# Nanobody substitutions against a truncated hemoglobin

A tyrosine, with its broad ring and polar tip, stands out on one helix of our target, a group 1 truncated hemoglobin from Bacteroidota. The binder is a 117-residue nanobody whose starting pose on the target is uncertain. All structures and binding changes here are computed, and none is measured in the lab.

Target sequence: MKPLKFIIILLVAVTMANCSKSADNKNSNEKTVEVVEVTQTELSLYDRLGGAEGISLIVDDIIDAHINNPVIGAKFAHLKGNPEQLAVFQQHVKEFLGAGTGGTEKYTGKDIPTAHKGLQTTSTEFISTVDDIMKVLSQHNIDDQTKKDMLYIVYSFKDQIIGG

Starting nanobody: QVQLVESGGGLVQPGGSLRLSCAASRSPLLFSTYGWYRQAPGKERESVASHDIGGITEYADSVKGRFTISRDNAKNTVYLQMNSLKPEDTAVYYCTTKRFMGDEPSWGQGTQVTVSS

The two are predicted to dock like this:
Amino acid sequence: MKPLKFIIILLVAVTMANCSKSADNKNSNEKTVEVVEVTQTELSLYDRLGGAEGISLIVDDIIDAHINNPVIGAKFAHLKGNPEQLAVFQQHVKEFLGAGTGGTEKYTGKDIPTAHKGLQTTSTEFISTVDDIMKVLSQHNIDDQTKKDMLYIVYSFKDQIIGG
Amino acid sequence: QVQLVESGGGLVQPGGSLRLSCAASRSPLLFSTYGWYRQAPGKERESVASHDIGGITEYADSVKGRFTISRDNAKNTVYLQMNSLKPEDTAVYYCTTKRFMGDEPSWGQGTQVTVSS
């Protein structure tokens, strides 16, 4: 029997199951928030992914791609037919990606090695998840440099994910 | 632009312990490389401990087994636990972080650690 649960590039924050915090947008920004100071060459990765809205759509499509991926989809089977559980998982992944790319989202879950402990992810499974991510970024018309930055981040997690 | 503030330095006797903190604001540490450097009087600044995005930690040989780097994501704070301190650990300790390969590192102002009688 293969312990092939939980695909891992996407976060499993279930064990830190704090009340999942939906966006707590502090609307008390100073009015003079001079968005004007950000140039195209200095946009955060968060902004290059389309901010909260863009990240939300990208994450939803990545999770859908994983669920339908024959190499790894069985590890997401517990989410099929469980819309509340799926929504919690989606929200955690959105917070992880948003917080990590420079957004105001808050991520209080486990680090990558802790979240993937015991999954025994293979190199083939890892590469298959990376392929899903890159395909979805292309479907969202994400530019080449932003895709390269995302690949750098995702691949940097490889040794924390494989064999855990 | 990330802002880094170190704290926790001070005077300690040989064999003692200190825990340095580096609070980051205006940018998350979550997808960043971060670490600690130190500079003793008359010496070049040297790396003490580092943690890359992927979780690989590296320590200078002179501190292995005595120092531990860690991070608290919720507090956006990096720590350096320093045990079994020696007089040669006396230095100003600087926190640093960098998001991408091509970025310039950000540095804190430093915190003094003095290990002496």
């Amino acid at each position: 029997m293969k312990p092939l649960k939980f695909i891992i590039i996407l976060l499993v924050a279930v064990t830190m199951a704090n009340c999942s915090k939906s966006a707590d947008n502090k609307n008390s920004n100073e009015k003079t928030v001079e968005v004007v100071e950000v140039t195209q060459t200095e946009l955060s990765l968060y902004d290059r992914l389309g901010g909260a809205e863009g990240i939300s759509l990208i994450v939803d499509d990545i999770i859908d791609a994983h669920i339908n991926n024959p190499v790894i989809g069985a590890k997401f089977a517990h989410l099929k037919g469980n819309p509340e559980q799926l929504a919690v998982f989606q929200q955690h992944v959105k917070e992880f990606l948003g917080a990590g790319t420079g957004g105001t989202e808050k991520y209080t879950g486990k680090d990558i090695p802790t979240a993937h402990k015991g999954l025994q992810t293979t190199s083939t499974e890892f590469i298959s998840t990376v392929d899903d991510i890159m395909k979805v970024l292309s479907q969202h018309n994400i530019d080449d440099q932003t895709k390269k930055d995302m690949l750098y981040i995702v691949y940097s997690f490889k040794d924390q994910i494989i064999g855990g | 632009q990330v802002q880094l503030v170190e704290s926790g330095g001070g005077l300690v006797q040989p064999g003692g312990s200190l825990r340095l903190s580096c609070a980051a604001s205006r940018s998350p540490l979550l997808f960043s490389t971060y670490g600690w450097y130190r500079q003793a009087p008359g010496k070049e600044r040297e790396s003490v401990a580092s943690h890359d995005i992927g979780g690989i930690t590296e320590y200078a040989d002179s501190v292995k087994g005595r120092f531990t780097i860690s991070r608290d994501n919720a507090k956006n704070t990096v720590y350096l636990q320093m045990n079994s301190l020696k007089p040669e650990d006396t230095a100003v300790y600087y926190c640093t972080t960098k998001r991408f390969m091509g970025d310039e590192p950000s540095w804190g102002q430093g915190t003094q650690v003095t290990v002496s009688s």

Numbering is sequential along each chain and follows no antibody scheme. Each mutant is built from, and compared with, the template, meaning the best design so far. Substitutions are always in the binder.

## Ile53→Leu

Ile53 lies in CDR2, with no reliably known contacts. Binding after Ile53→Leu is tentatively predicted to be unchanged, so the template stays. The pose remains uncertain, which leaves us no contacts to compare.

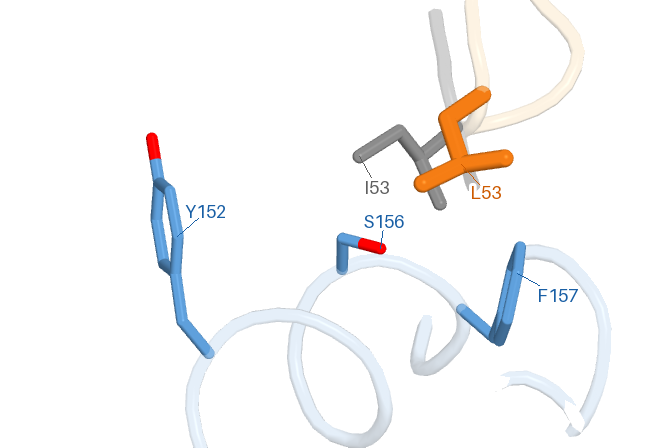
Ile53→Leu with target Tyr152, Ser156 and Phe157, showing the old side chain in gray, the new one in orange and target residues in blue. Here and below, any dashes link polar atoms that lie close in one sampled model; only those that persist from model to model count as bonds in the text.

## Phe31→Thr

Phe31, in CDR1, likewise has no established partners. Under Phe31→Thr, the interface is expected to weaken. This mutant also lacks a dependable pose, though losing a large nonpolar ring is a plausible cause.

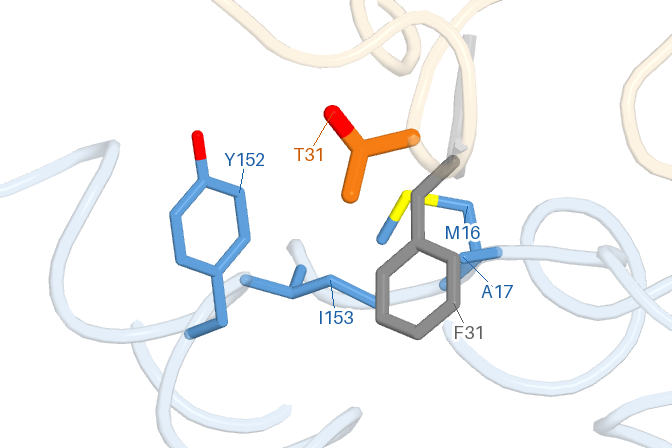
Phe31→Thr with target Met16, Ala17, Tyr152 and Ile153, the old binder overlaid on the new pose.

## Leu30→Pro/Phe31→Val

These CDR1 neighbors have no assignable contacts in the template. Against it, the mutant is predicted to bind more weakly. The pose is still unresolved. Both side chains shrink and proline restricts the backbone, so either substitution could be responsible.

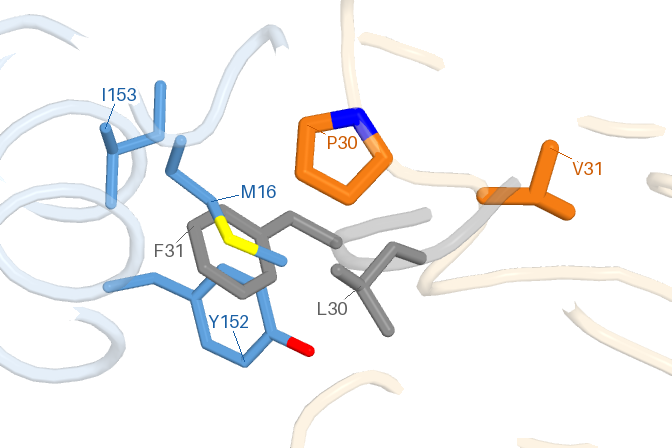
Leu30→Pro/Phe31→Val with target Met16, Tyr152 and Ile153, the old binder overlaid on the new pose.

## Pro28→Ser

Pro28 is also in CDR1, and its partners are unknown. Predicted binding improves after Pro28→Ser, and this mutant becomes the template. A credible pose now emerges, with Ser28 against target Ala99. Removing the proline ring may free the loop to settle onto the target.

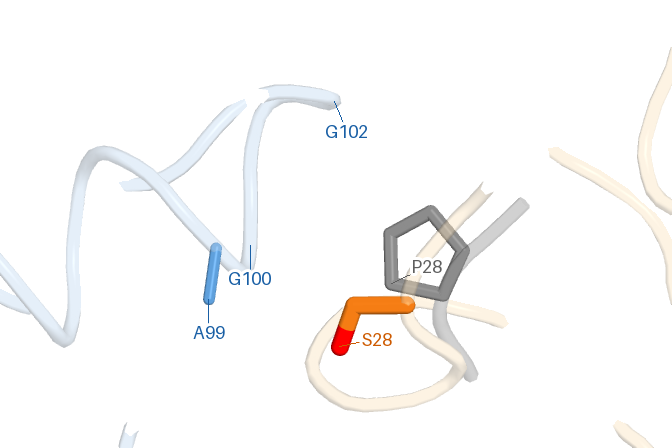
Pro28→Ser with target Ala99, Gly100 and Gly102.

## Phe31→Leu

In the new template, Phe31 contacts target Thr15, Phe96, Leu97, Gly100 and Phe157. Under Phe31→Leu, the modelled interface becomes much weaker. The pose turns uncertain again. Leucine is nonpolar too, so this patch probably needs the size and flatness of a ring.

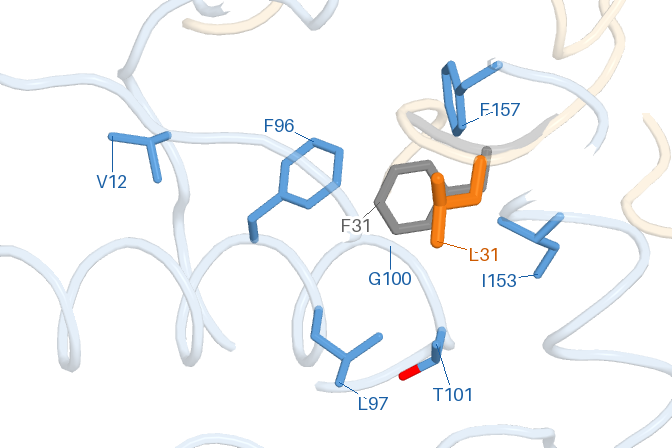
Phe31→Leu with target Phe96, Leu97, Gly100 and Phe157.

## Ser28→Gly/Phe100→Tyr

Ser28 rests on target Ala99, and Phe100, in CDR3, on target Tyr152. Compared with the template, predicted binding is weaker. No reliable pose remains. Glycine may loosen CDR1, or the added hydroxyl may fit poorly, but we cannot separate the two.

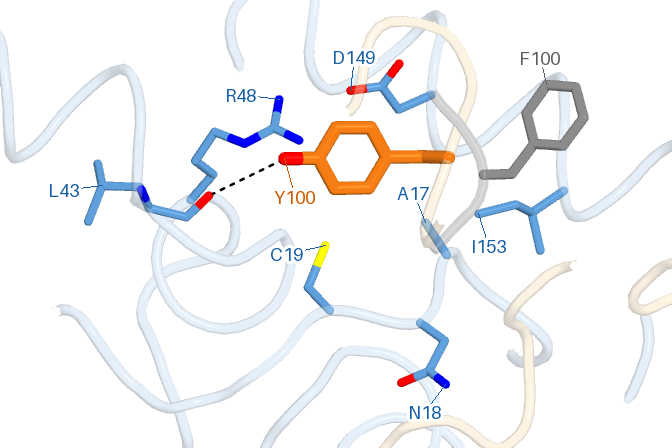
Phe100→Tyr with target Arg48, Asp149 and Ile153.

## Ile53→Leu/Met101→Pro

Ile53 now touches target Ser156 and Phe157, while Met101, in CDR3, has no lasting partner. Binding after this pair is predicted to improve, and both substitutions enter the template.

Leu53 keeps those contacts, adds target Tyr152 and Ile153, and forms a backbone hydrogen bond to target Gln160. Pro101 also meets Tyr152. Meanwhile, binder Gly54 loses its backbone hydrogen bond to Gln160, and binder Leu30 leaves target Ala99.

Leucine may fit the helix surface better, and proline often stacks well on aromatic rings. Ile53→Leu alone was neutral earlier, but in a design without a settled pose, so the credit cannot be divided.

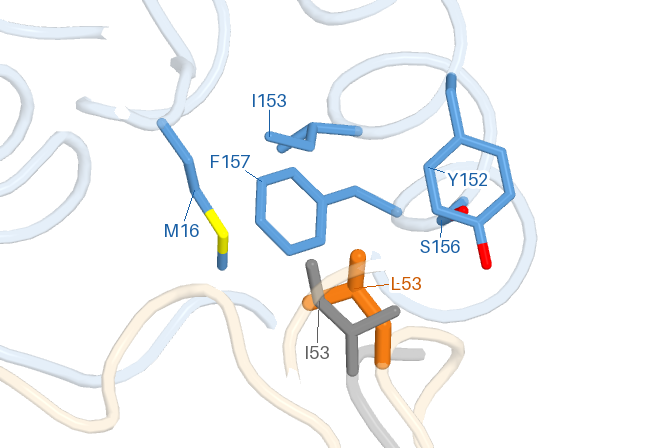
Ile53→Leu with target Tyr152, Ile153, Ser156 and Phe157.

## Gly55→Arg/Pro101→Met

Gly55, in CDR2, only grazes target Gln160, and Pro101 lies against target Tyr152. Under these substitutions, the interface is expected to become far weaker. The mutant cannot be placed with confidence. Arginine may crowd CDR2 while methionine gives up the proline contact.

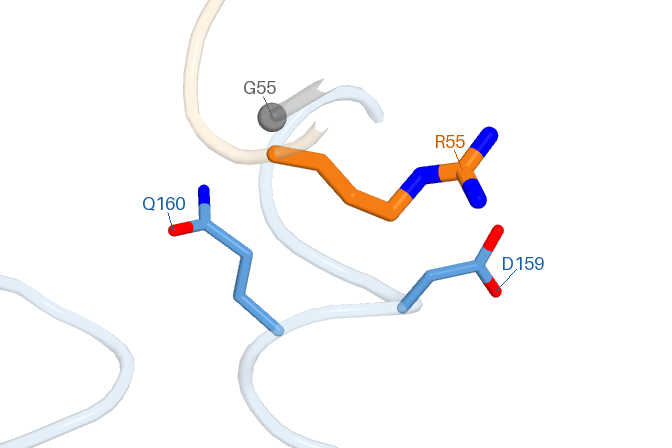
Gly55→Arg with target Asp159 and Gln160.

## Phe31→Tyr

Phe31 now nestles among target Thr15, Met16, Phe96, Leu97, Gly100, Thr101, Ile153 and Phe157. Relative to the template, Phe31→Tyr is predicted to bind far more weakly, and its pose is unreliable. Only a hydroxyl is added, which suggests that this largely nonpolar pocket lacks either room or a hydrogen-bond partner for it.

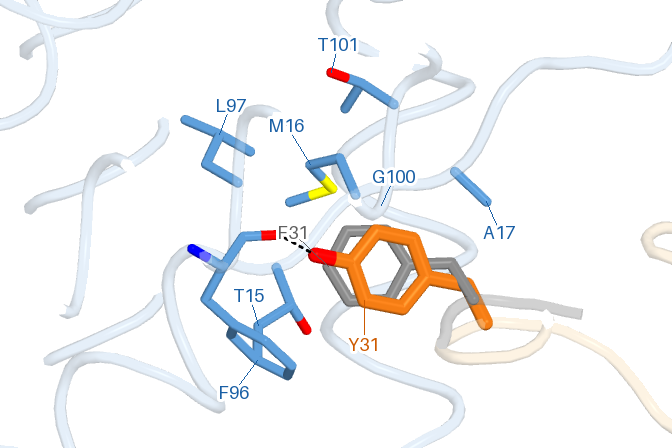
Phe31→Tyr with target Met16, Phe96, Leu97, Gly100 and Thr101.

## Gly55→Tyr/Pro101→Gln

Again we start with Gly55 brushing target Gln160 and Pro101 on target Tyr152. Predicted binding after this pair is reduced. Tyr55 gains contact with target Ser156 and Gln160, but Gln101 merely skims target Arg48. Binder Leu53 also loses target Phe157 and its hydrogen bond to Gln160. The new contacts apparently do not repay these losses.

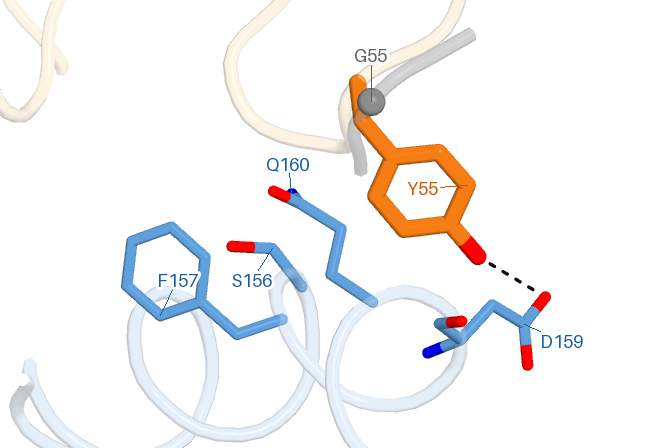
Gly55→Tyr with target Ser156, Phe157, Asp159 and Gln160.

## Gly54→Arg/Thr57→Ser

In CDR2, Gly54 lightly touches target Ser156 and Gln160, and Thr57 has no persistent contact. Under this pair, the modelled interface becomes stronger, and the template takes both substitutions. Arg54 touches the same residues just as lightly, and Ser57 has no steady partner either. The contacts do not explain the gain.

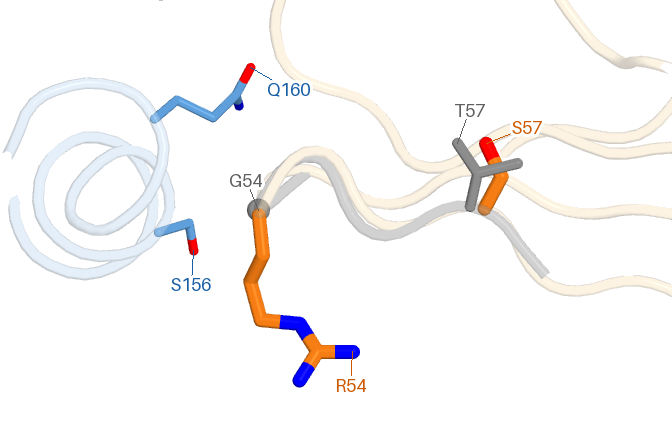
Gly54→Arg/Thr57→Ser with target Ser156 and Gln160.

## Arg54→Lys/Pro101→Tyr

Arg54 skims target Ser156 and Gln160, while Pro101 contacts target Tyr152. Against the template, this mutant is predicted to be weaker. Lys54 settles on Ser156 and makes a backbone hydrogen bond to Gln160. However, Tyr101 meets target Leu45 instead of Tyr152, and binder Arg99 no longer lies against target Thr101. Disturbing CDR3 may outweigh any gain in CDR2.

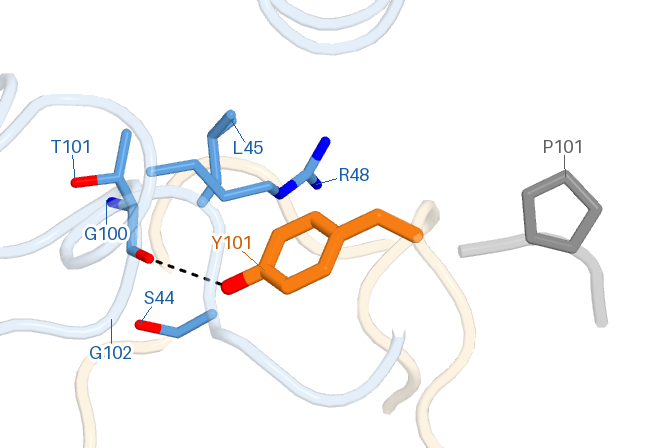
Pro101→Tyr with target Leu45, Arg48 and Thr101, the old binder overlaid on the new pose.

## Ser28→Phe/Leu53→Phe

Ser28 contacts target Ala99. Leu53 covers target Ile153, Ser156 and Phe157, with its backbone bonded to Gln160. Binding after these substitutions is predicted to fall sharply. No trustworthy pose is left. Either ring could be too bulky for a place that suits a smaller side chain.

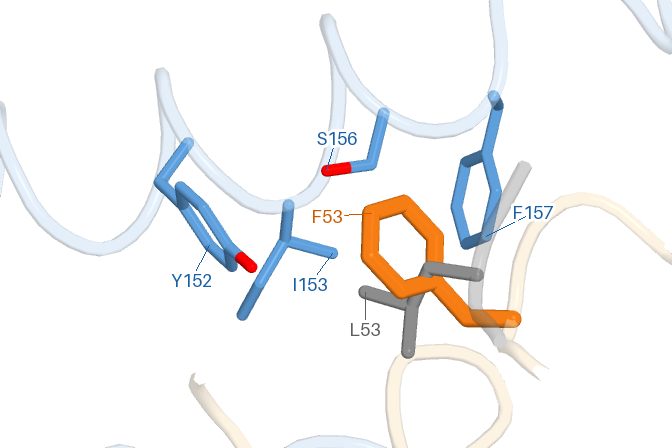
Leu53→Phe with target Tyr152, Ile153, Ser156 and Phe157, the mutant overlaid on the template's pose.

## Arg99→Asp

Arg99, in CDR3, hydrogen-bonds to the backbone of target Gly100 and lies against target Thr101. Under Arg99→Asp, the interface is expected to weaken. Asp99 loses both interactions and only brushes target Tyr152. Aspartate probably lacks the reach, and it cannot donate a hydrogen bond to a backbone carbonyl as arginine can.

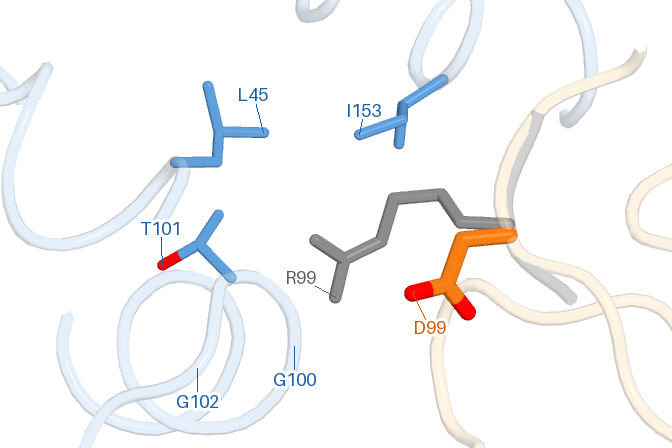
Arg99→Asp with target Gly100, Thr101 and Gly102.

## Leu30→Val/Phe31→Leu

Leu30 contacts target Phe96, Gly100 and Tyr107. Phe31 contacts target Phe96, Leu97, Gly100, Thr101, Ile153 and Phe157. Compared with the template, predicted binding is much weaker.

Val30 keeps its partners, but Leu31 loses Leu97, Thr101 and Ile153. The pose shifts, with binder Arg54 gaining a backbone hydrogen bond to target Gln160 and binder Arg99 losing its packing against target Thr101. Since Phe31→Leu alone was very costly earlier, an underfilled pocket is the likelier cause.

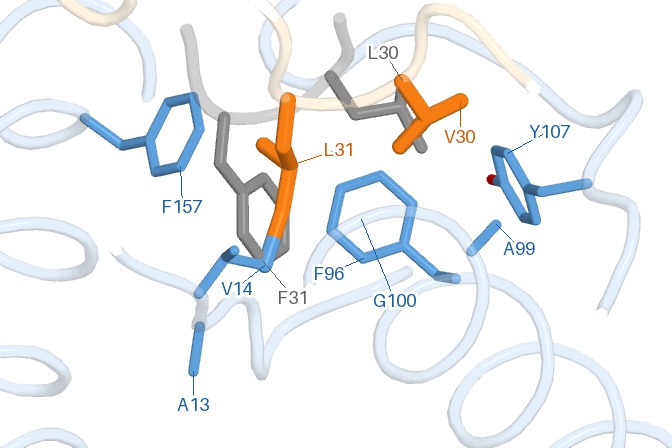
Leu30→Val/Phe31→Leu with target Phe96, Gly100, Tyr107 and Phe157.

## Phe31→Tyr/Pro105→Val

Phe31 occupies the same pocket around target Phe96 and Phe157, while Pro105, in CDR3, has no stable contact. Predicted binding after this pair is greatly reduced, and the pose becomes uncertain. Phe31→Tyr did this alone in an earlier template, so the hydroxyl is probably enough to explain it. We learn little about Val105.

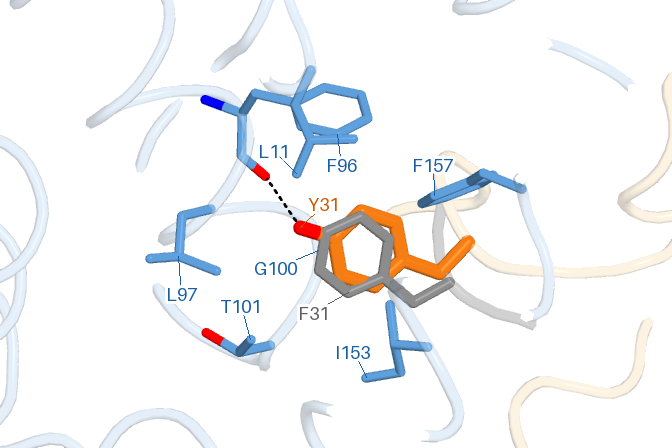
Phe31→Tyr with target Phe96, Leu97, Ile153 and Phe157.

## Phe100→Pro/Pro101→Glu

Phe100 lies against target Asp149, Tyr152 and Ile153, and Pro101 against Tyr152. Under this pair, the modelled interface becomes neither stronger nor weaker, and the template is retained. Pro100 keeps Tyr152 and Ile153, while Glu101 meets target Leu45 and Asp149. A proline still covers the tyrosine, which may be why this rearrangement is tolerated.

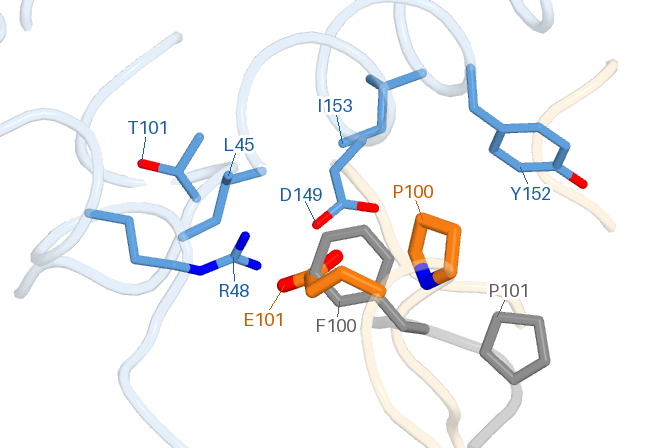
Phe100→Pro/Pro101→Glu with target Leu45, Asp149, Tyr152 and Ile153.

## Phe100→Arg/Pro101→Ala

Both old residues contact target Tyr152, and Phe100 also reaches target Asp149 and Ile153. Against the template, this mutant is predicted to be far weaker. Arg100 comes close to the like charge of target Arg48, and Ala101 has no steady partner. The pose shifts, and binder Arg99 no longer rests on target Thr101. Repulsion and an uncovered Tyr152 probably both contribute.

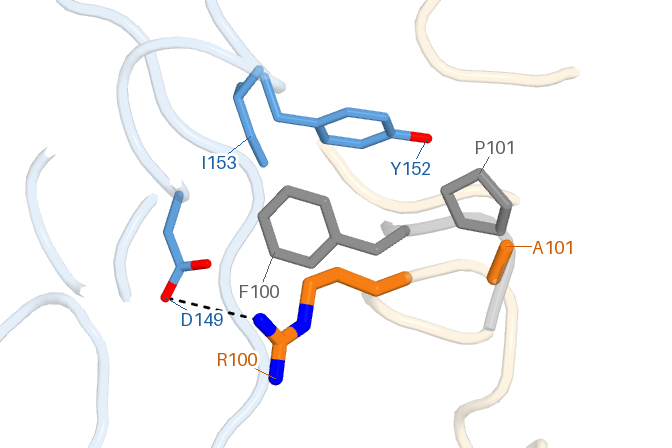
Phe100→Arg/Pro101→Ala with target Asp149, Tyr152 and Ile153.

## What this target asks of a binder

The best design overall carries Pro28→Ser/Ile53→Leu/Gly54→Arg/Thr57→Ser/Met101→Pro. It is predicted to bind far better than the starting nanobody, with moderate confidence in the modelled interface.

Final nanobody: QVQLVESGGGLVQPGGSLRLSCAASRSSLLFSTYGWYRQAPGKERESVASHDLRGISEYADSVKGRFTISRDNAKNTVYLQMNSLKPEDTAVYYCTTKRFPGDEPSWGQGTQVTVSS

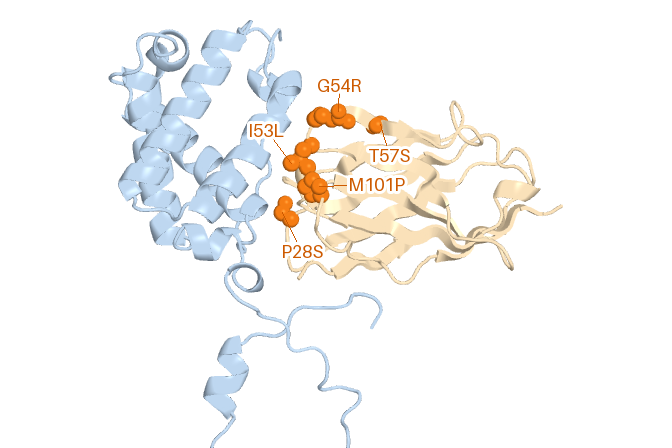
The whole final complex, with the target in pale blue, the binder in pale orange and side chains that differ from the start as orange spheres.

Above all, the predictions favor phenylalanine at binder position 31, in the pocket formed by target Phe96, Leu97, Gly100, Thr101, Ile153 and Phe157. Beside it, they favor serine over proline at 28, next to target Ala99, while binder Leu30 covers target Phe96, Gly100 and Tyr107.

In CDR2, the favored designs have leucine at 53, lying on target Ile153, Ser156 and Phe157 with its backbone bonded to Gln160. Binder Arg54 and Ser57 accompany a predicted gain but have no clear contact role. In CDR3, the predictions favor a long hydrogen-bond donor, arginine, at 99 to reach the backbone of target Gly100. They also favor a nonpolar ring on target Tyr152, supplied either by Phe100 with Pro101 or by Pro100 with Glu101.

The clearest things to avoid are a smaller side chain or a hydroxyl at binder position 31, and aspartate at 99. On evidence from paired substitutions only, the predictions also discourage bulky residues at 28 and 55, an aromatic ring at 53, and a positive charge at 100 near target Arg48.